# Changing a minibinder against a C_GCAxxG_C_C family protein

The target is a C_GCAxxG_C_C family probable redox protein from Bacillota.

Target sequence: MDELLLRSHELRDDPEVHYNCAQGVFIPFAEKKGLTKQQAFDIAQNFGGGMRAGMTCGAITGGLMALGLYGVGEPKDAVAFIQKISSLHGGRTQCRDLLAAEVTSKEQKKPHCDGMVYEAVEVVEEMLRERGIEI

Starting binder sequence: SSSEEEFREVLREILRELEEEGVTLEEFERFLKEQGKNIEELTASQLRAYLLIFLEFVEEERSRRRR

Co-folded model of the target and the binder:
Amino acid sequence: MDELLLRSHELRDDPEVHYNCAQGVFIPFAEKKGLTKQQAFDIAQNFGGGMRAGMTCGAITGGLMALGLYGVGEPKDAVAFIQKISSLHGGRTQCRDLLAAEVTSKEQKKPHCDGMVYEAVEVVEEMLRERGIEI
Amino acid sequence: SSSEEEFREVLREILRELEEEGVTLEEFERFLKEQGKNIEELTASQLRAYLLIFLEFVEEERSRRRR
Repeated sequence: MDELLLRSHELRDDPEVHYNCAQGVFIPFAEKKGLTKQQAFDIAQNFGGGMRAGMTCGAITGGLMALGLYGVGEPKDAVAFIQKISSLHGGRTQCRDLLAAEVTSKEQKKPHCDGMVYEAVEVVEEMLRERGIEI
Repeated sequence: SSSEEEFREVLREILRELEEEGVTLEEFERFLKEQGKNIEELTASQLRAYLLIFLEFVEEERSRRRR
């Protein structure tokens, strides 16, 4: 498990502090770029729960924030990231749609959302590496 | 109809989950209203999805209090 994935797991498994999906993706990348955990926490906090409204999945918005922070901000790259994730989930991007399609019990939510988080971390890493961007 | 019975069964499941988490149906209904939704316009799977989002917000608030 690489350093950023390990950090994301630490956040998602924290027994005291709740880090949402966007925070779980964004914080590891932000810290490597020199932001404090608290700065990254605050920046990403309103993207949890699908931007607080069941909309775009927090793992997706967190990944977009990480890409932008590392200088990957062209529209085509943002779309590519979204499609790499959504293609694995029947074209779905909305938190409410993903949960409705993939989660049938309370106990399945956390494994599902963690899976989205770790998937997004890996796709961000892949896209940064492809562009020669050092993390 | 059988559709009504399925919806009622999902509601009983939701009420049980709310009780397990120590929150009320009134709190969940308020959350839905803030989302621009009411129970009548949601399928069972959609209603469960919103419940899960609501319960995450409850956990987030409890986490804030612990800090």

All structures and binding effects here are model predictions, and experiments might show something different.

Step 1. E20M/E56R/E60L replaces three binder glutamates. E20, in helix 1, forms a salt bridge with target K106. In helix 3, E56 and E60 both touch target H18 and pair with target K109 and R52, respectively. Predicted affinity falls sharply, and the starting sequence remains the working design. The variant cannot be placed reliably on the target. A likely reason is that three basic target residues lose their partners, while the new arginine brings positive charge toward one of them.

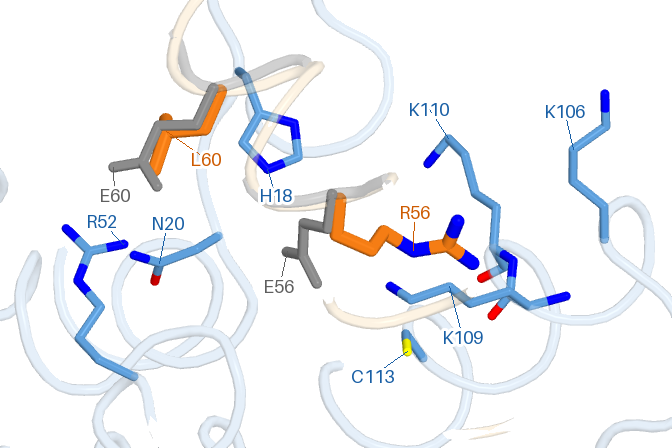
Binder changes E56R/E60L laid onto the earlier pose near target H18, R52 and K109, with old side chains gray, new ones orange and target residues blue. The close-ups each come from a single predicted structure, whose polar contacts are dashed; the description keeps to bonds found in a majority of the models.

Step 2. E20H/E21K/S45A changes the two helix 1 glutamates that pair with target K106, along with a helix 3 serine resting against target A100. Predicted affinity falls, so the changes are dropped. Binder A45 keeps the serine's contact, but H20 only grazes target K106 and binder K21 finds no steady partner. The loss of both salt bridges is the most plausible cost.

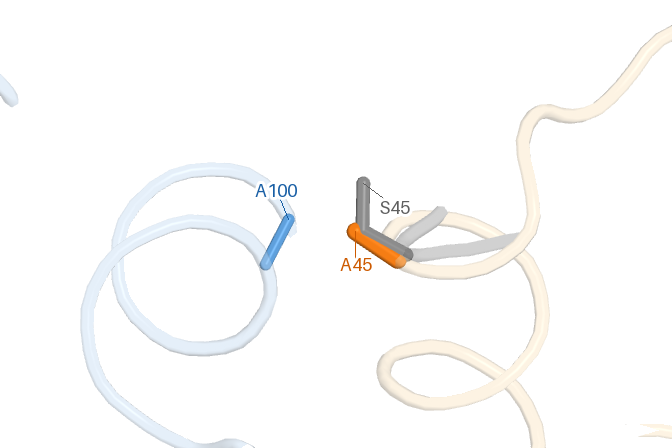
Binder change S45A beside target A100.

Step 3. S45V/R48S/A49E/L52D alters the early turns of helix 3. Binder S45 and A49 lie against target A100, with A49 also meeting target R96 and L99. Binder R48 hydrogen-bonds to the backbone of target T104, and binder L52 sits among target V103, K106 and K109. A large fall in predicted affinity rules the set out. No dependable pose emerges, perhaps because carboxylates are costly to bury where alanine and leucine fit closely.

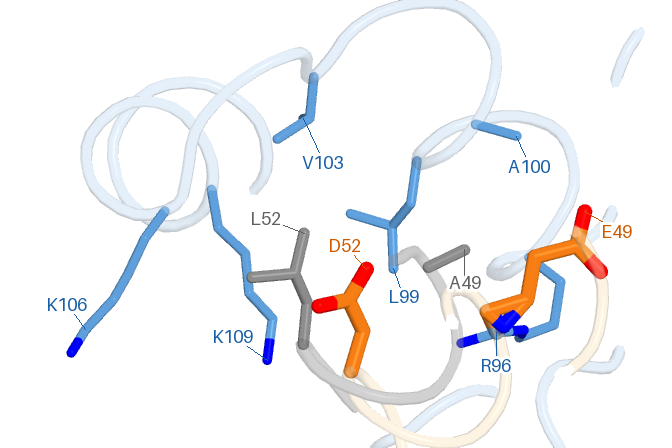
Binder changes L52D/A49E with target R96, L99, A100, V103, K106 and K109.

Step 4. F57M puts a flexible side chain in place of a helix 3 ring that lies against target G49 and R52. Predicted affinity holds level, and the working design keeps F57. Methionine still reaches target R52, which suggests that this contact does not require an aromatic ring.

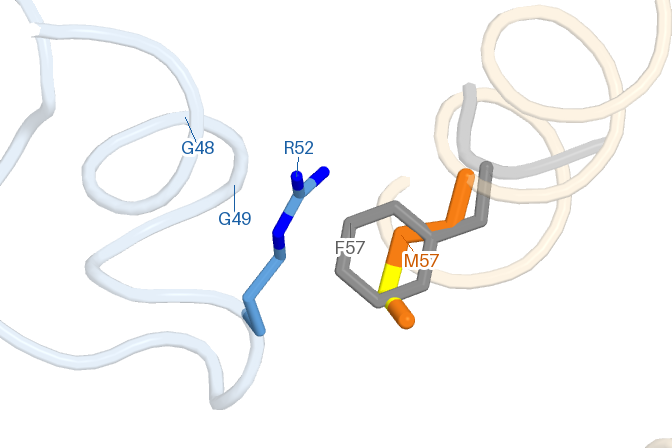
Binder change F57M near target G48, G49 and R52.

Step 5. E21V/E56N/F57V/E60L changes the same phenylalanine and the binder glutamates paired with target K106, K109 and R52. Predicted affinity falls steeply, and the set is discarded. The modelled pose is too uncertain to give contacts. As in step 1, removing three acids that face basic residues probably undermines the charge match.

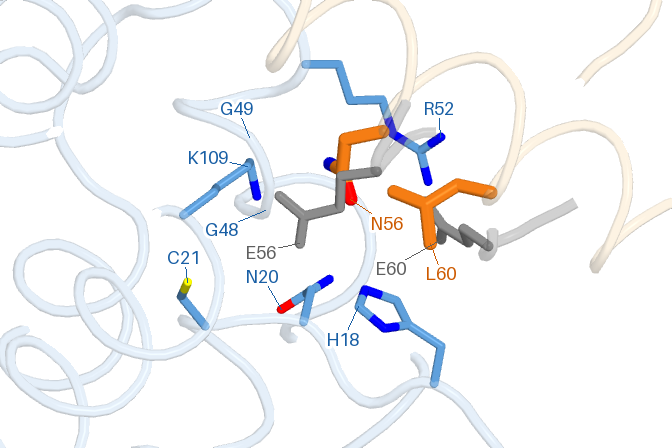
Binder changes E56N/E60L with target H18, N20, R52 and K109.

Step 6. E17Y replaces a helix 1 glutamate that rests against target K106 without forming a salt bridge. Predicted affinity rises, and Y17 enters the working design. The tyrosine lies against target S105 and K106 and hydrogen-bonds to the latter's backbone. Its broad ring and added bond likely account for the gain, while binder E20 and E21 remain to balance the lysine's charge.

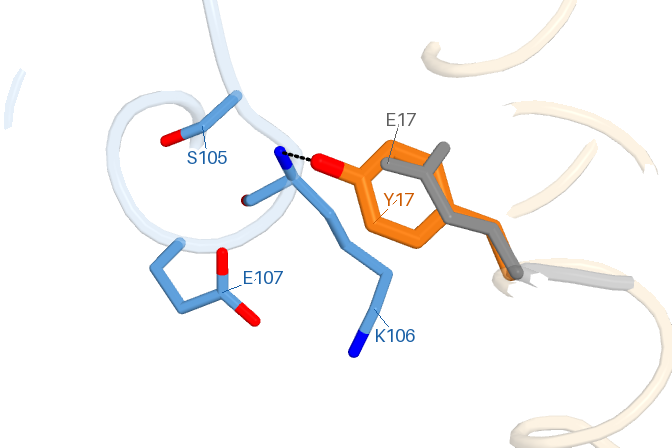
Binder change E17Y beside target S105, K106 and E107.

Step 7. K37I/Y50E/L51A changes one binder loop residue and two in helix 3. Only Y50 has a steady partner, lying against target R96. The result is a rise in predicted affinity, and all three changes are carried forward. Binder E50 forms a salt bridge with target R96, binder I37 brushes the same arginine, and A51 stays clear of the target. The new charge pair is an appealing explanation, although its effect is not isolated.

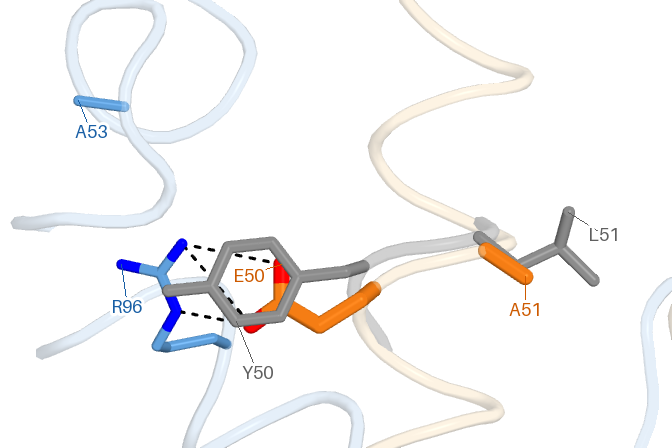
Binder changes Y50E/L51A with target A53 and R96.

Step 8. Q35A/A49G/F57W/R64V spans helices 2 and 3 and the binder's tail. Q35 hydrogen-bonds to the backbone of target R52, which binder F57 also touches. Binder A49 meets target L99 and A100, and binder R64 hydrogen-bonds to target Q45. Predicted affinity falls, leaving the working design as it is. Binder A35 and V64 have no steady partners, while G49 and W57 make only marginal contact. Several small losses may add up, and glycine may also loosen the helix.

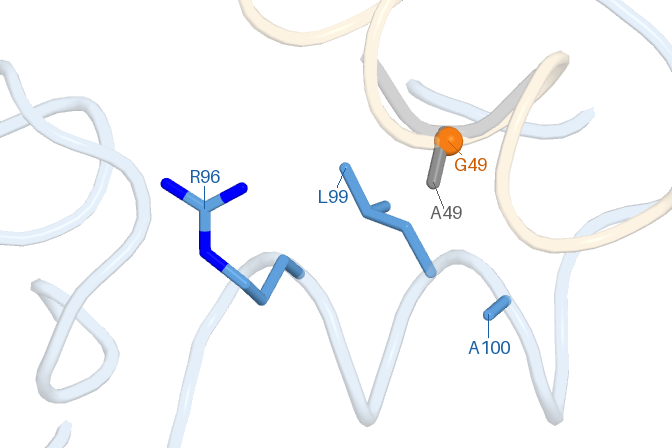
Binder change A49G near target R96, L99 and A100.

Step 9. S2A changes a serine at the start of binder helix 1 that has no lasting target contact. Predicted affinity is essentially unchanged, and S2 stays. Alanine makes no contact either, as expected for a position away from the interface.

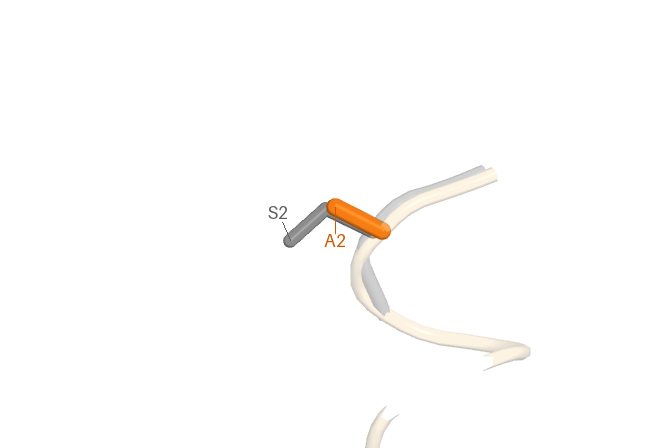
Binder change S2A, with no target residue close enough to draw.

Step 10. E13Q/Y17I/E50M/E60L affects helices 1 and 3. Binder E13 skims target T104 and S105, Y17 bonds to the backbone of target K106, and binder E50 and E60 pair with target R96 and R52. Predicted affinity falls by a wide margin, and none of the changes is kept. Binder M50 lies against target A53, G54 and R96, but the other new residues hardly reach the target. Methionine's packing apparently cannot offset the lost salt bridges and backbone bonds.

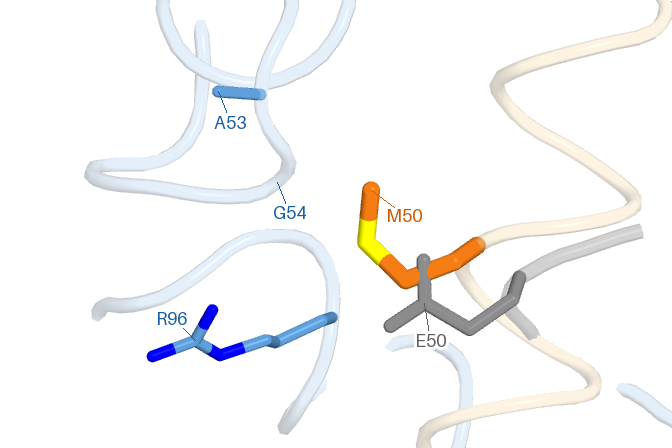
Binder change E50M with target A53, G54 and R96.

Step 11. R48K/E50D/E60L/R64D changes the binder arginines that hydrogen-bond to target T104 and Q45, and the glutamates paired with target R96 and R52. The fall in predicted affinity is large, so the working design stands. Binder K48 and D50 preserve the backbone bond and salt bridge of their predecessors. Binder L60 touches target H18 but cannot pair with target R52, which binder D64 only grazes. Suspicion falls on E60L, now present in four steep declines, though always with other changes.

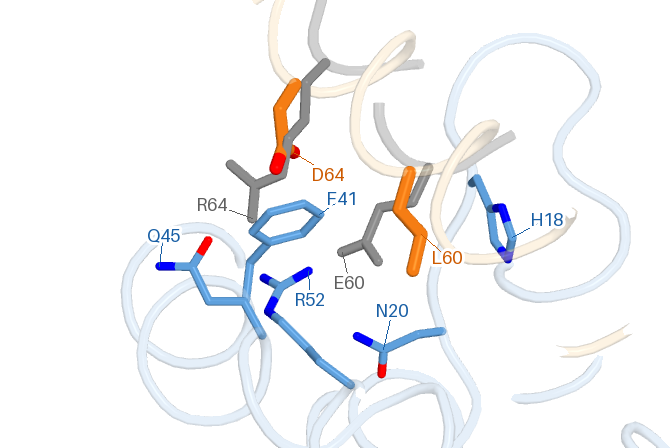
Binder changes E60L/R64D with target H18, Q45 and R52.

Step 12. E5R/E19K/Q35N reverses two helix 1 charges that have no steady target partner and shortens the glutamine bonded to the backbone of target R52. Predicted affinity stays about the same, and the set is not adopted. Binder N35 merely brushes target R52 and A53, and the new basic residues remain off the interface. The glutamine's hydrogen bond therefore seems dispensable.

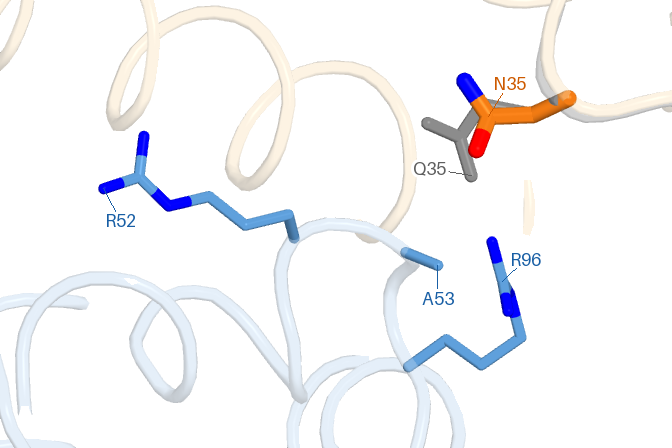
Binder change Q35N near target R52, A53 and R96.

Step 13. S45P replaces the binder serine against target A100. There is no appreciable shift in predicted affinity, and the working design is unchanged. Proline keeps the contact. It is probably tolerated because it lies near the start of helix 3, where its missing backbone amide hydrogen matters little.

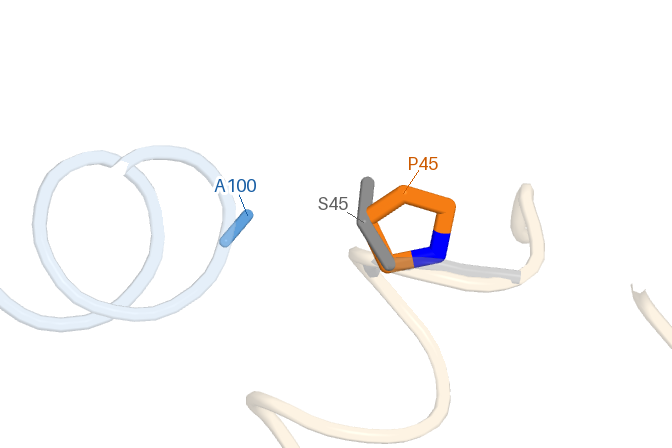
Binder change S45P beside target A100.

Step 14. I37V/A51F/F57E changes a binder loop residue that brushes target R96, a helix 3 alanine with no target partner, and the ring against target R52. Predicted affinity remains level, and the changes are set aside. Binder V37 still brushes target R96, F51 makes no steady target contact, and E57 only grazes target R52. No salt bridge forms there, suggesting that an acid needs suitable geometry as well as a nearby arginine.

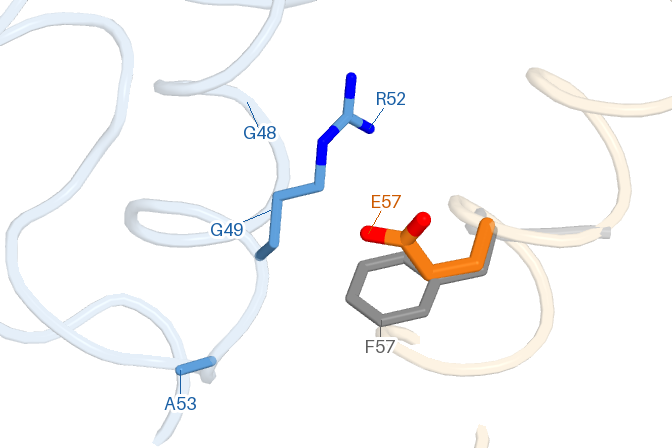
Binder change F57E with target G48, G49, R52 and A53.

Step 15. R8A trims a binder helix 1 arginine that has no steady target contact. Predicted affinity scarcely moves, and R8 is retained. The alanine is also out of contact, so this charge appears to contribute little to modelled binding.

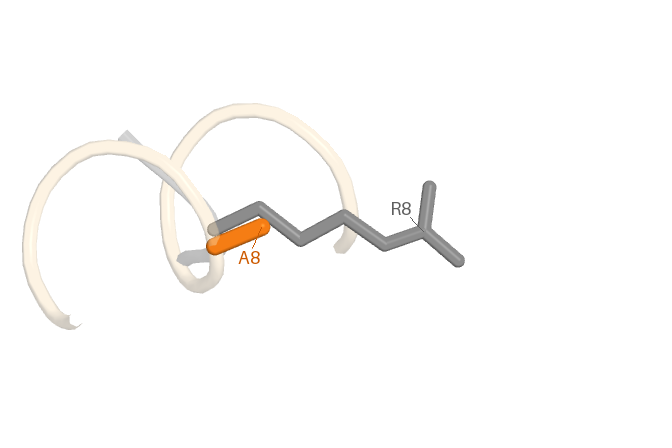
Binder change R8A, with no target residue near enough to show.

Step 16. E59T shortens a helix 3 glutamate that, in the working design, touches and hydrogen-bonds to target H18. Predicted affinity is much as before, so E59 stays. Threonine keeps the packing without the bond. That bond may be worth little because binder E56, E60 and S63 also engage this histidine.

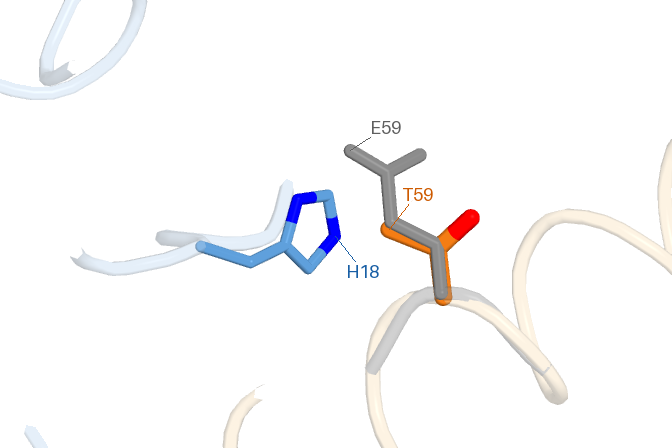
Binder change E59T beside target H18.

Step 17. L11F/Q35N/S45P/R67V combines the earlier changes facing target R52 and A100 with two others. Binder L11, in helix 1, has no target partner, and the terminal R67 lies against target V17 and F41. Predicted affinity rises, and all four changes join the working design. Binder V67 nestles among target V17, Y19, K37, Q38 and F41. The backbones of binder R65 and V67 bond to target Q38, and binder R64 pairs with target E16. Since Q35N and S45P made little difference earlier, a better fit of valine to this partly hydrophobic patch is the likely cause, although F11 could contribute from within the binder.

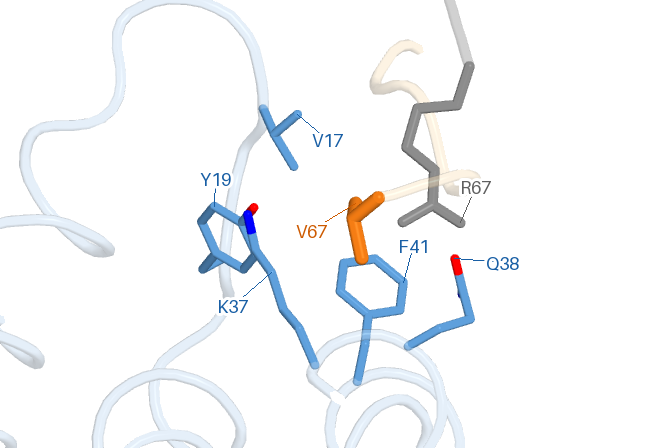
Binder change R67V among target V17, Y19, K37, Q38 and F41, with the old binder laid onto the new pose.

Step 18. E13K/E50Q/R65V/V67E changes the binder glutamate skimming target T104 and S105, the one paired with target R96, and two tail residues touching target Q38 and F41. Predicted affinity falls heavily, and the set is rejected. Binder V65 and E67 lose steady contact with the target. Binder Q50 touches target R96 and bonds to the backbone of target A53, but the salt bridge is gone. Both that loss and a charge poorly suited to the tail's hydrophobic patch probably contribute.

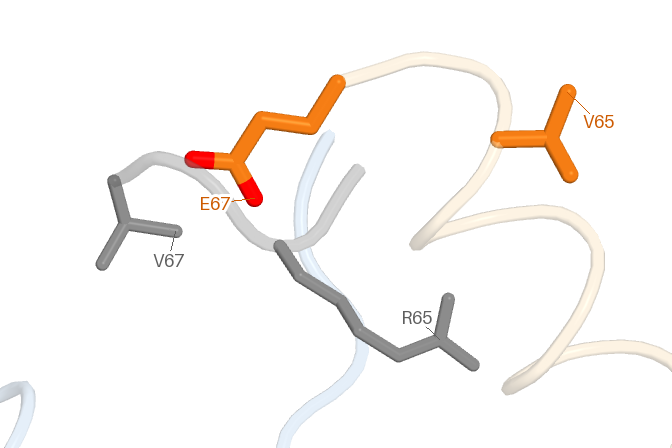
Binder changes V67E/R65V, with the old binder laid onto the new pose and no target residue close enough to draw.

Step 19. E56K reverses the charge of the helix 3 residue that hydrogen-bonds to target H18 and pairs with target K109. Predicted affinity falls, and E56 is kept. The new lysine lies against target K109 but makes neither polar interaction. This single change shows that the predictions prefer glutamate here, most likely because lysine turns an attraction into a repulsion.

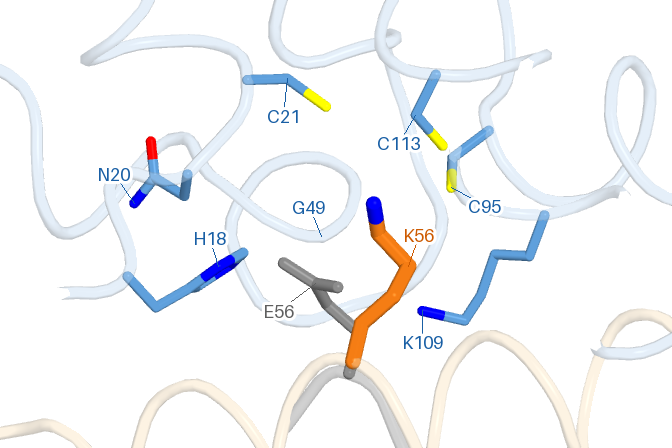
Binder change E56K near target H18, N20 and K109.

The best design is the working design from step 17. It carries L11F/E17Y/Q35N/K37I/S45P/Y50E/L51A/R67V, its interface is modelled with confidence, and its predicted affinity is far above that of the start.

Final binder sequence: SSSEEEFREVFREILRYLEEEGVTLEEFERFLKENGINIEELTAPQLRAEALIFLEFVEEERSRRRV

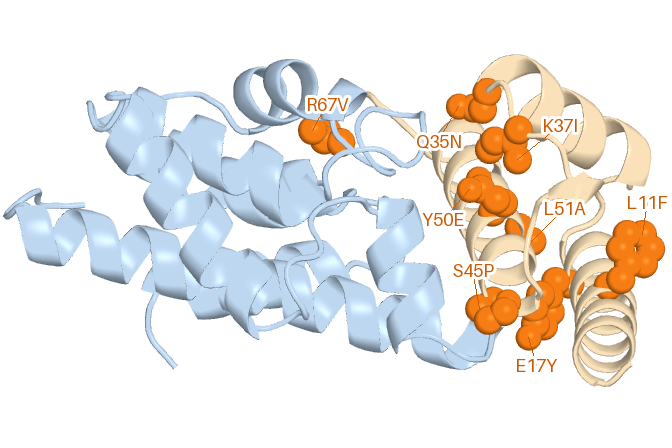
The whole final complex, with the target pale blue, the binder pale orange and side chains that differ from the start shown as orange spheres.

The predictions favor a binder that meets this target's basic residues with acids: binder E20 and E21 at target K106, binder E50 at target R96, binder E56 at target K109 and H18, and binder E60 at target R52. Only E56 is tested alone, so the case for the others rests on combined changes.

They also favor close packing alongside those charge pairs. Binder A49, L52 and I53 cover the target surface around L99, K106 and K109, while binder Y17 and R48 hydrogen-bond to the target backbone. At binder position 67, a compact hydrophobic residue appears to suit the patch around target V17, Y19 and F41. Binder positions 35, 45, 57 and 59 accept some variation, as do the noncontacting positions 2, 5, 8 and 19. The changes to avoid, on these predictions, are stripping or reversing the paired acids, putting charges at binder positions 49 and 52, and placing an acid at the tip of the tail.